# Side-chain requirements of a nanobody modelled against an anti-sigma factor antagonist

The target was an anti-sigma factor antagonist from *Micromonospora*, or possibly one domain of it: MKVARHAGDDGVVRLALAGELEMATVETLYDTVAEAIAAGRPGRLVIDLAGVTFCDSTGIGALLDARAAANSSGVAFQATNPRGVTRRTMQITGVFEVLTGATAA

The starting binder was a nanobody (VHH): QVQLVESGGGSVQAGGSLRLSCAASGRSILFLNMAWFRQAPGKERENVAVITAVENNTYYAESVKGRFTISRDNAKNTVYLQMNSLKPEDTAVYYCAAKPLRSSIVTLPSAYDYWGQGTQVTVSS

This is the structural model for those sequences.
């Protein structure tokens, strides 16, 4: 799994994921999220899932862990662009809106 | 690769207090389960306390419950062990240890990937 990081002027850090998000790759997500929070503590962290080709239950758990860690650090969290089986799995398990931020505070 | 460095050890009379620190570098502890272990002369290394990543759930060895408190400060990349009401049997080398989040919580030393060099705590009567 690869991660492309983009920091904007708007206080948003965007992490574009590409590849598979599963047990062998979730440490890459954890490391990248930790670096993004430490490097300037953005107002919002966005995880772009458009390039994710596979995501199992471990991968979904890692996204939930990233959300919890961001929120505990005072950073708003949003996942965007889940596709295919990843999107359907998120919808069936009831985490789609929690992860994508369908409801603003 | 994370390096862990303990500090705050020393000698204290029974009933006293010490606060140990474990400074981490090279990697964030945000997603690491952190633990303190101790080893007295001639004994096996034993778990003292665990604090989980993210949810910050804590576990304590029965011998230290109510006297020791583990905590973390993710902004300083540091873990602490506050040791109160110290007893001579608490005399040991104390080690900070870390392991990845997606592993089960384990009190065995073999489950931990990263270790500090240790800091001596000596409690005299």
């Amino acid at each position: 799994m690869k991660v492309a990081r983009h920091a904007g002027d708007d206080g948003v850090v965007r992490l574009a994921l590409a590849g598979e998000l599963e047990m062998a790759t979730v440490e890459t997500l954890y490391d990248t999220v930790a670096e993004a929070i430490a490097a300037g503590r953005p107002g919002r962290l966005v995880i772009d899932l458009a390039g994710v080709t596979f995501c199992d239950s471990t991968g979904i758990g890692a996204l939930l862990d990233a959300r919890a860690a961001a929120n505990s650090s005072g950073v708003a969290f949003q996942a965007t662009n889940p596709r295919g089986v990843t999107r359907r799995t998120m919808q069936i398990t009831g985490v789609f809106e929690v992860l994508t931020g369908a409801t603003a505070a | 690769q994370v390096q862990l460095v303990e500090s705050g050890g020393g000698s204290v009379q029974a009933g006293g207090s010490l606060r140990l620190s474990c400074a981490a570098s090279g990697r964030s502890i945000l997603f690491l389960n952190m633990a303190w272990f101790r080893q007295a002369p001639g004994k096996e290394r034993e778990n003292v306390a665990v604090i989980t990543a993210v949810e910050n759930n804590t576990y304590y060895a029965e011998s230290v419950k109510g006297r020791f408190t583990i905590s973390r400060d993710n902004a300083k990349n540091t873990v602490y062990l506050q040791m109160n009401s110290l007893k001579p049997e608490d005399t040991a080398v104390y080690y900070c240890a870390a392991k990845p989040l997606r592993s089960s919580i384990v009190t065995l030393p073999s489950a931990y990937d990263y270790w500090g060099q240790g800091t001596q705590v000596t409690v005299s009567s």

The site lay on helices of the target, where Tyr30, Val33 and several alanines formed a largely nonpolar surface alongside the acidic Glu27, Asp31 and Asp65. The nanobody met it with its three binding loops, CDR1, CDR2 and CDR3. Residues are numbered sequentially along each chain, without an antibody numbering scheme.

All structures and binding outcomes here were predicted by computation, and none was measured. In each trial, a script made substitutions in the best design so far, termed the current lead.

## CDR1 and CDR3 around target Tyr30

Trial 1 put isoleucine in place of Phe31 and phenylalanine in place of Leu101. The binder's Phe31 had rested against target Tyr30, Val33, Ala34, Asp65, Ala66 and Ala69, while Leu101 met Tyr30 and Asp65 of the same patch. The modelled interaction became much weaker, and the starting design was kept. No reliable binding arrangement emerged, and the damage could not be apportioned between the substitutions.

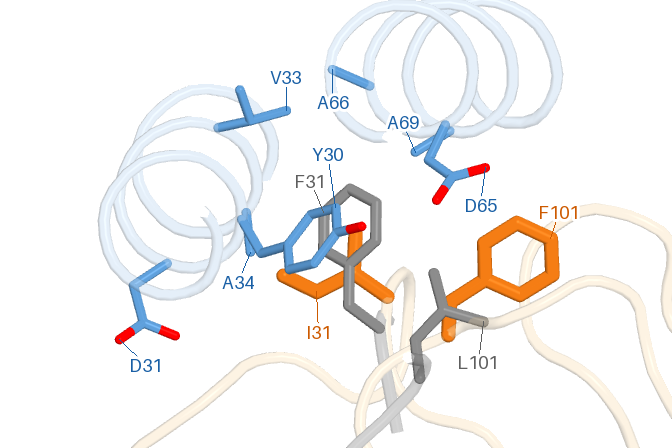
Isoleucine in place of Phe31 and phenylalanine in place of Leu101, with old side chains gray, new ones orange and target residues, including Tyr30 and Asp65, blue. Only one of the repeated predictions is pictured each time, with dashes for its possible hydrogen bonds; the discussion ignores those that don't recur across predictions.

Trial 2 changed the first of these positions alone, setting leucine in place of Phe31 over the same patch. This was expected to hurt badly and was discarded. The nanobody could not be placed with confidence. Since leucine is also hydrophobic, the size or flatness of the ring probably mattered.

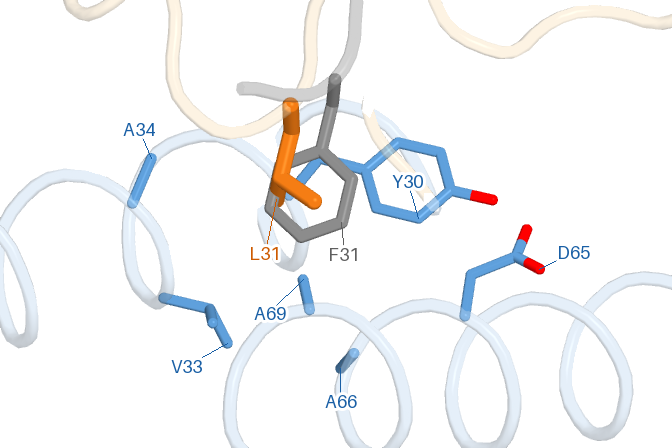
Leucine in place of Phe31, with target Tyr30, Val33, Ala34 and Ala69.

Trial 3 introduced arginine in place of Ser103, a CDR3 residue without a consistent target contact. Predicted binding was essentially unchanged, and the current lead stood. The arginine found no steady partner either, while binder Arg102 lost its contact with target Tyr30 and its salt bridge to target Asp65, suggesting that these were not indispensable.

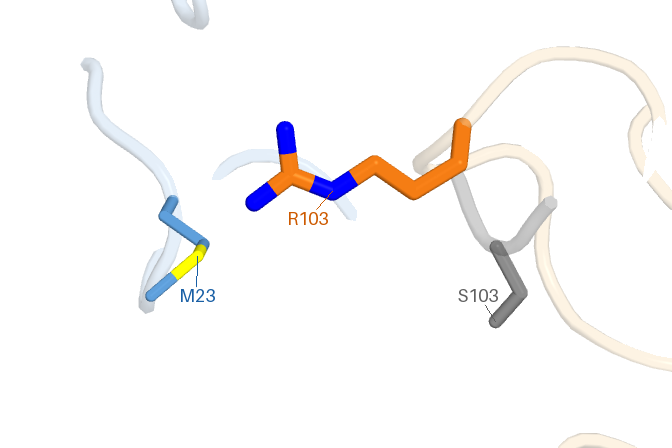
Arginine in place of Ser103, with target Met23.

## CDR1 around target Ala34

Trial 4 combined leucine in place of Ser28, which had only grazed target Ala34, with glutamate in place of Pro109, which had no lasting contact. The modelled interaction grew stronger, and this variant became the current lead. Leu28 lay against target Ala34 and Glu35, whereas Glu109 did not engage the target. Binder Arg102 also gained hydrogen bonds to target Tyr30 and the backbone of target Gly61. The larger nonpolar surface of leucine was a plausible cause, but neither substitution was tested alone.

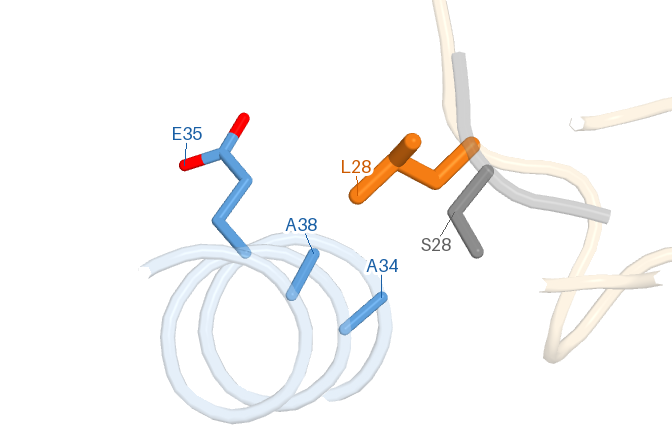
Leucine in place of Ser28, with target Ala34, Glu35 and Ala38.

In trial 5, histidine in place of Phe31 altered the ring that lay among target Tyr30, Val33 and the alanines. Predicted binding fell sharply, so phenylalanine stayed. No dependable complex was obtained. Histidine is flat and aromatic, but was probably too small or too polar for this patch.

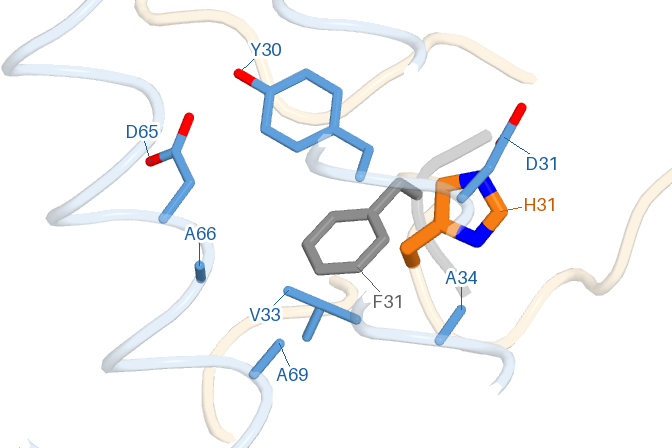
Histidine in place of Phe31, with target Tyr30, Val33, Asp65 and Ala66.

Trial 6 put proline in place of Leu30, whose side chain had touched target Ala34 and Ala69. The substitution was expected to hurt greatly and was not kept. The variant's position on the target was uncertain. Proline has less reach than leucine and restricts the backbone, so it may have both lost contact and distorted the loop.

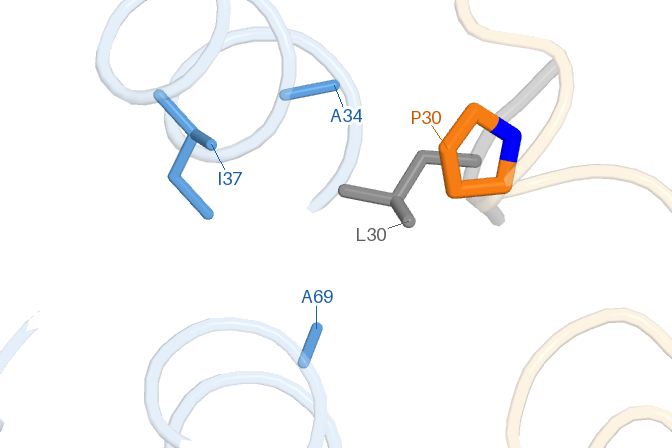
Proline in place of Leu30, overlaid on the earlier design's pose, with target Ala34, Ile37 and Ala69.

Trial 7 tested glutamate in place of Phe31, whose mostly nonpolar contacts also included target Asp65. The modelled interaction was far weaker, leaving the current lead unchanged. No trustworthy contacts could be read, but burying a negative charge on a nonpolar surface beside an aspartate would probably be costly.

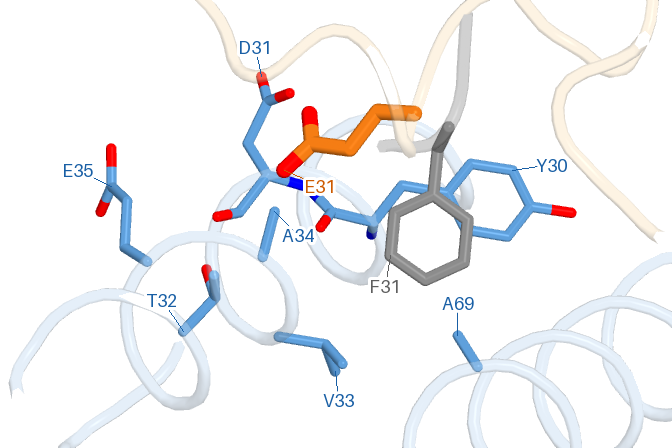
Glutamate in place of Phe31, overlaid on the earlier design's pose, with target Tyr30, Asp31, Val33 and Ala34.

With tyrosine in place of Leu30, trial 8 enlarged the side chain that had met target Ala34 and Ala69. Predicted binding dropped steeply, and leucine was retained. The model gave no assured placement, perhaps because a rigid ring with a hydroxyl group could not fit where leucine had.

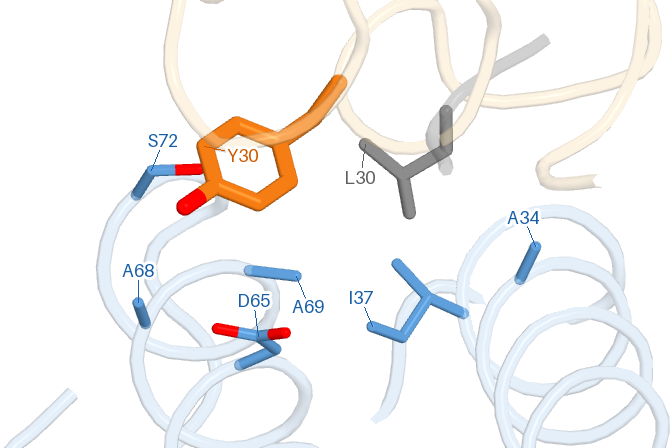
Tyrosine in place of binder Leu30, with target Ala34, Ile37, Ala69 and Ser72.

## CDR3 and its CDR1 neighbours

Trial 9 paired tyrosine in place of Leu101 with phenylalanine in place of Arg102. Leu101 had touched target Tyr30 and Asp65. Arg102 had lain against target Tyr30 and Gly61, hydrogen bonding to each, and formed a salt bridge with Asp65. Together the substitutions were expected to hurt severely, and they were dropped. No reliable complex was predicted. Crowding by the rings or loss of arginine's polar contacts could have contributed, although trial 3 argued against the salt bridge as the whole explanation.

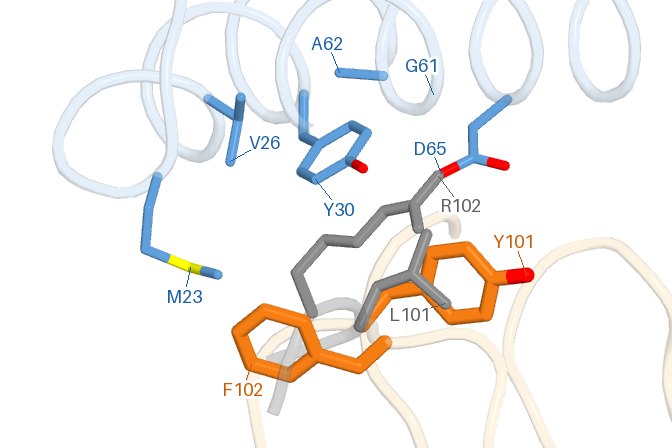
Tyrosine in place of Leu101 and phenylalanine in place of Arg102, overlaid on the earlier design's pose, with target Tyr30, Gly61 and Asp65.

Trial 10 repeated leucine in place of Phe31, on the patch around target Val33 and Ala66, now in a binder carrying Leu28 and Glu109. The modelled interaction again weakened greatly, and the variant was set aside. Its placement was unresolved, so the earlier gain apparently could not make up for the missing ring.

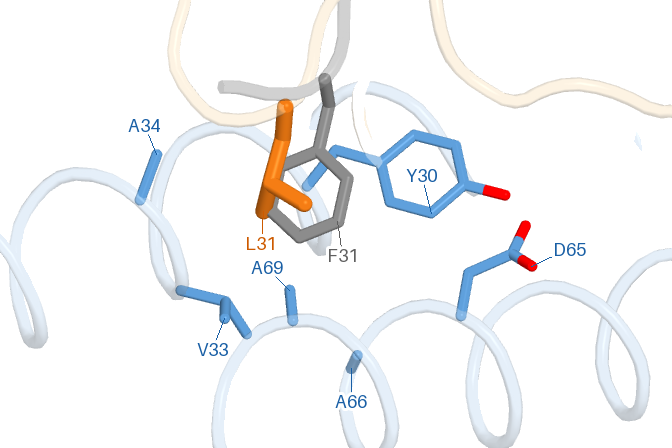
Leucine in place of Phe31, with target Tyr30, Val33, Ala66 and Ala69.

Trial 11 introduced phenylalanine in place of Leu30, the partner of target Ala34 and Ala69, and isoleucine in place of Pro100, which had rested on target Glu27. Predicted binding was much weaker, and neither was adopted. The new contacts could not be established. Excess bulk at binder position 30 would agree with the tyrosine result, but removing proline might equally have reshaped CDR3.

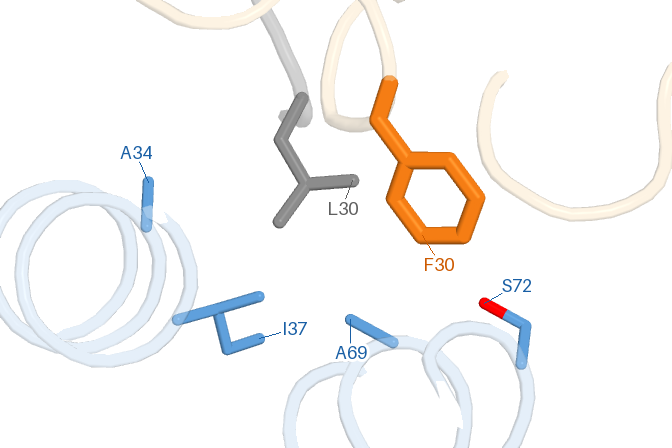
Phenylalanine in place of Leu30, with target Ala34, Ile37, Ala69 and Ser72.

Trial 12 put glycine in place of Lys99, a CDR3 residue that had made no persistent contact with the target. This was expected to help, and it entered the current lead. Gly99 likewise had no steady partner, and binder Arg102 ceased to pack against target Gly61. The contacts did not explain the gain, though glycine may have let the loop settle more favourably.

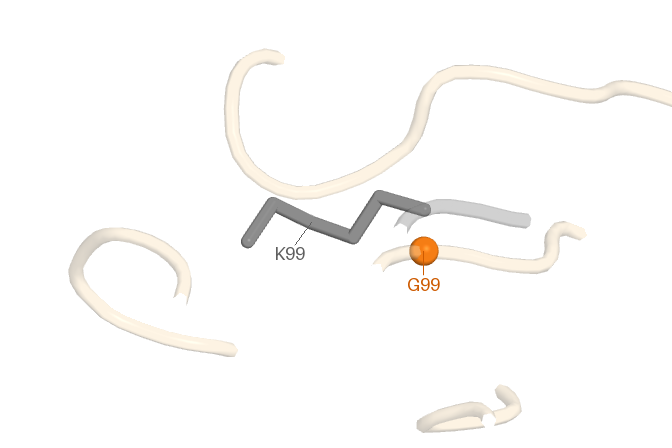
Glycine in place of Lys99, with no target residue near enough to be drawn.

Trial 13 set phenylalanine in place of Leu32, a CDR1 residue also lacking a regular target contact. The modelled interaction became stronger, and the substitution was carried forward. Phe32 made no steady contact itself, so any benefit was presumably indirect, perhaps through support of the loop bearing Leu30 and Phe31.

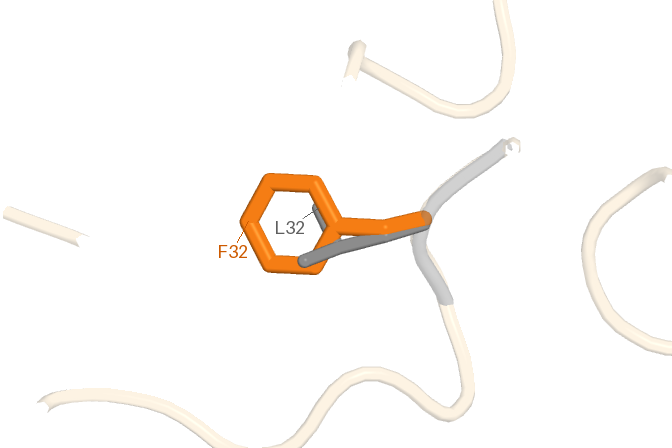
Phenylalanine in place of Leu32, with no target residue near enough to be drawn.

## Charged and nonpolar contacts of CDR1

Trial 14 tested serine in place of Arg27, which had formed salt bridges with target Glu27 and Asp31. A large loss of predicted binding followed, and arginine was kept. Serine held no consistent contact with the target. Being short and uncharged, it probably could neither reach the carboxylates nor complement their charge.

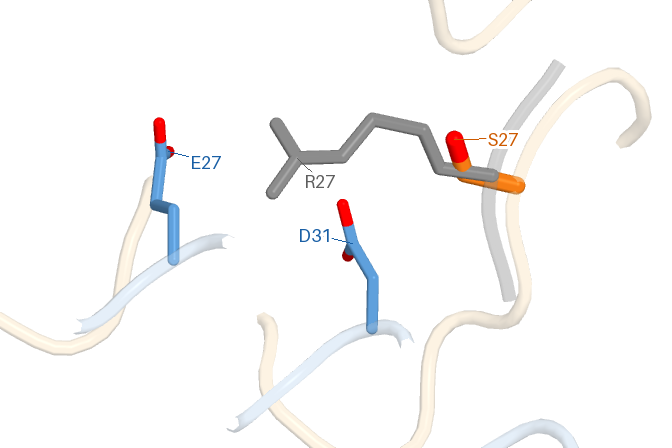
Serine in place of binder Arg27, with target Glu27 and Asp31.

In trial 15, valine in place of Phe31 brought a small branched side chain to the patch spanning target Tyr30, Ala34 and Ala69. It was expected to hurt markedly and was rejected. No convincing bound arrangement appeared, consistent with valine covering too little of the surface beneath the ring.

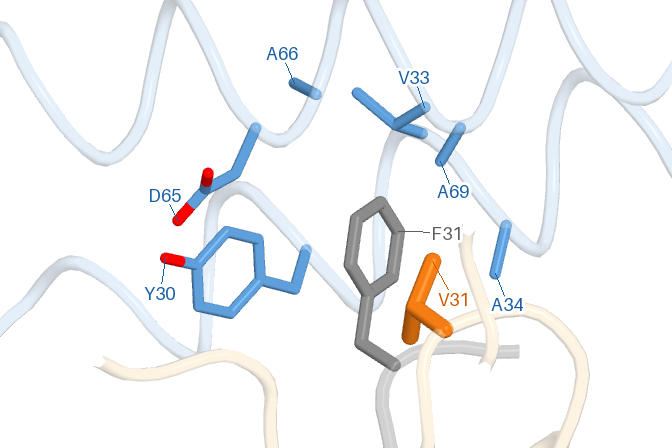
Valine in place of Phe31, with target Tyr30, Val33, Ala34 and Ala69.

Trial 16 put glutamate in place of Leu30, opposite target Ala34 and Ala69. The modelled interaction became far weaker, and the current lead was retained. The binder had no well-defined position. Alanine methyl groups cannot compensate a buried charge, and the acidic surroundings may have added repulsion.

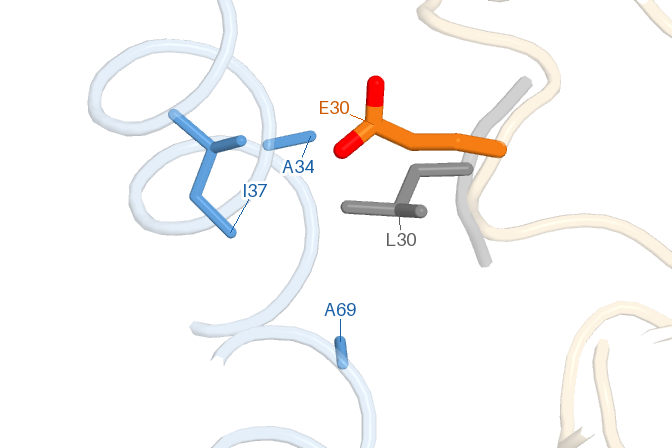
Glutamate in place of Leu30, overlaid on the earlier design's pose, with target Ala34, Ile37 and Ala69.

## The interface as a whole

The best design overall came from trial 13: QVQLVESGGGSVQAGGSLRLSCAASGRLILFFNMAWFRQAPGKERENVAVITAVENNTYYAESVKGRFTISRDNAKNTVYLQMNSLKPEDTAVYYCAAGPLRSSIVTLESAYDYWGQGTQVTVSS

It carried Leu28, Phe32, Gly99 and Glu109, and its confidently modelled interaction was much stronger than that of the starting design. Arg27, Leu30, Phe31 and Leu101 kept their original partners, and Leu28 added its contact with target Ala34 and Glu35. In CDR2, Val54 touched target Ala68 and Ala69 and made a backbone hydrogen bond to target Ser72. Arg102 retained only its salt bridge to target Asp65.

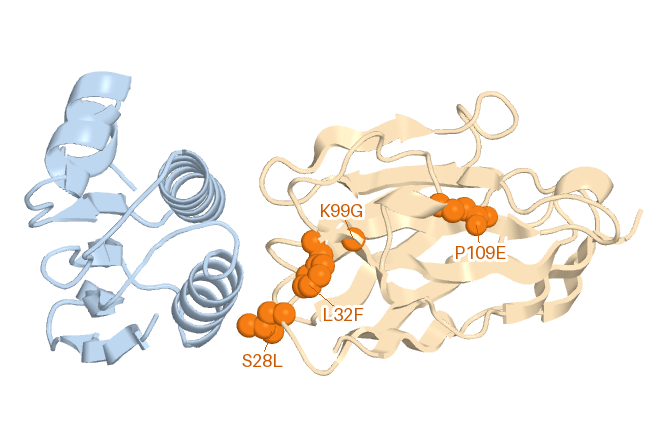
The final complex, with the target pale blue, the binder pale orange and side chains that differ from the start shown as orange spheres.

Against this target, the predictions favoured a closely fitted nonpolar centre flanked by positive charge. The centre consisted of binder Phe31, for which no aliphatic, polar or acidic replacement tried was adequate, and Leu30, where a medium-sized aliphatic side chain suited the target's alanines. Binder Arg27 supplied a long cationic side chain for target Glu27 and Asp31. Leu101 and Arg102 were best left in place near target Asp65, although they were only changed together.

The predictions also favoured Leu28 with Glu109 as a pair, along with Gly99 and Phe32, neither of which steadily touched the target. The changes to avoid were smaller or more polar residues at binder position 31, proline, glutamate or a bulky ring at position 30, paired aromatics at positions 101 and 102, and loss of the arginine at position 27.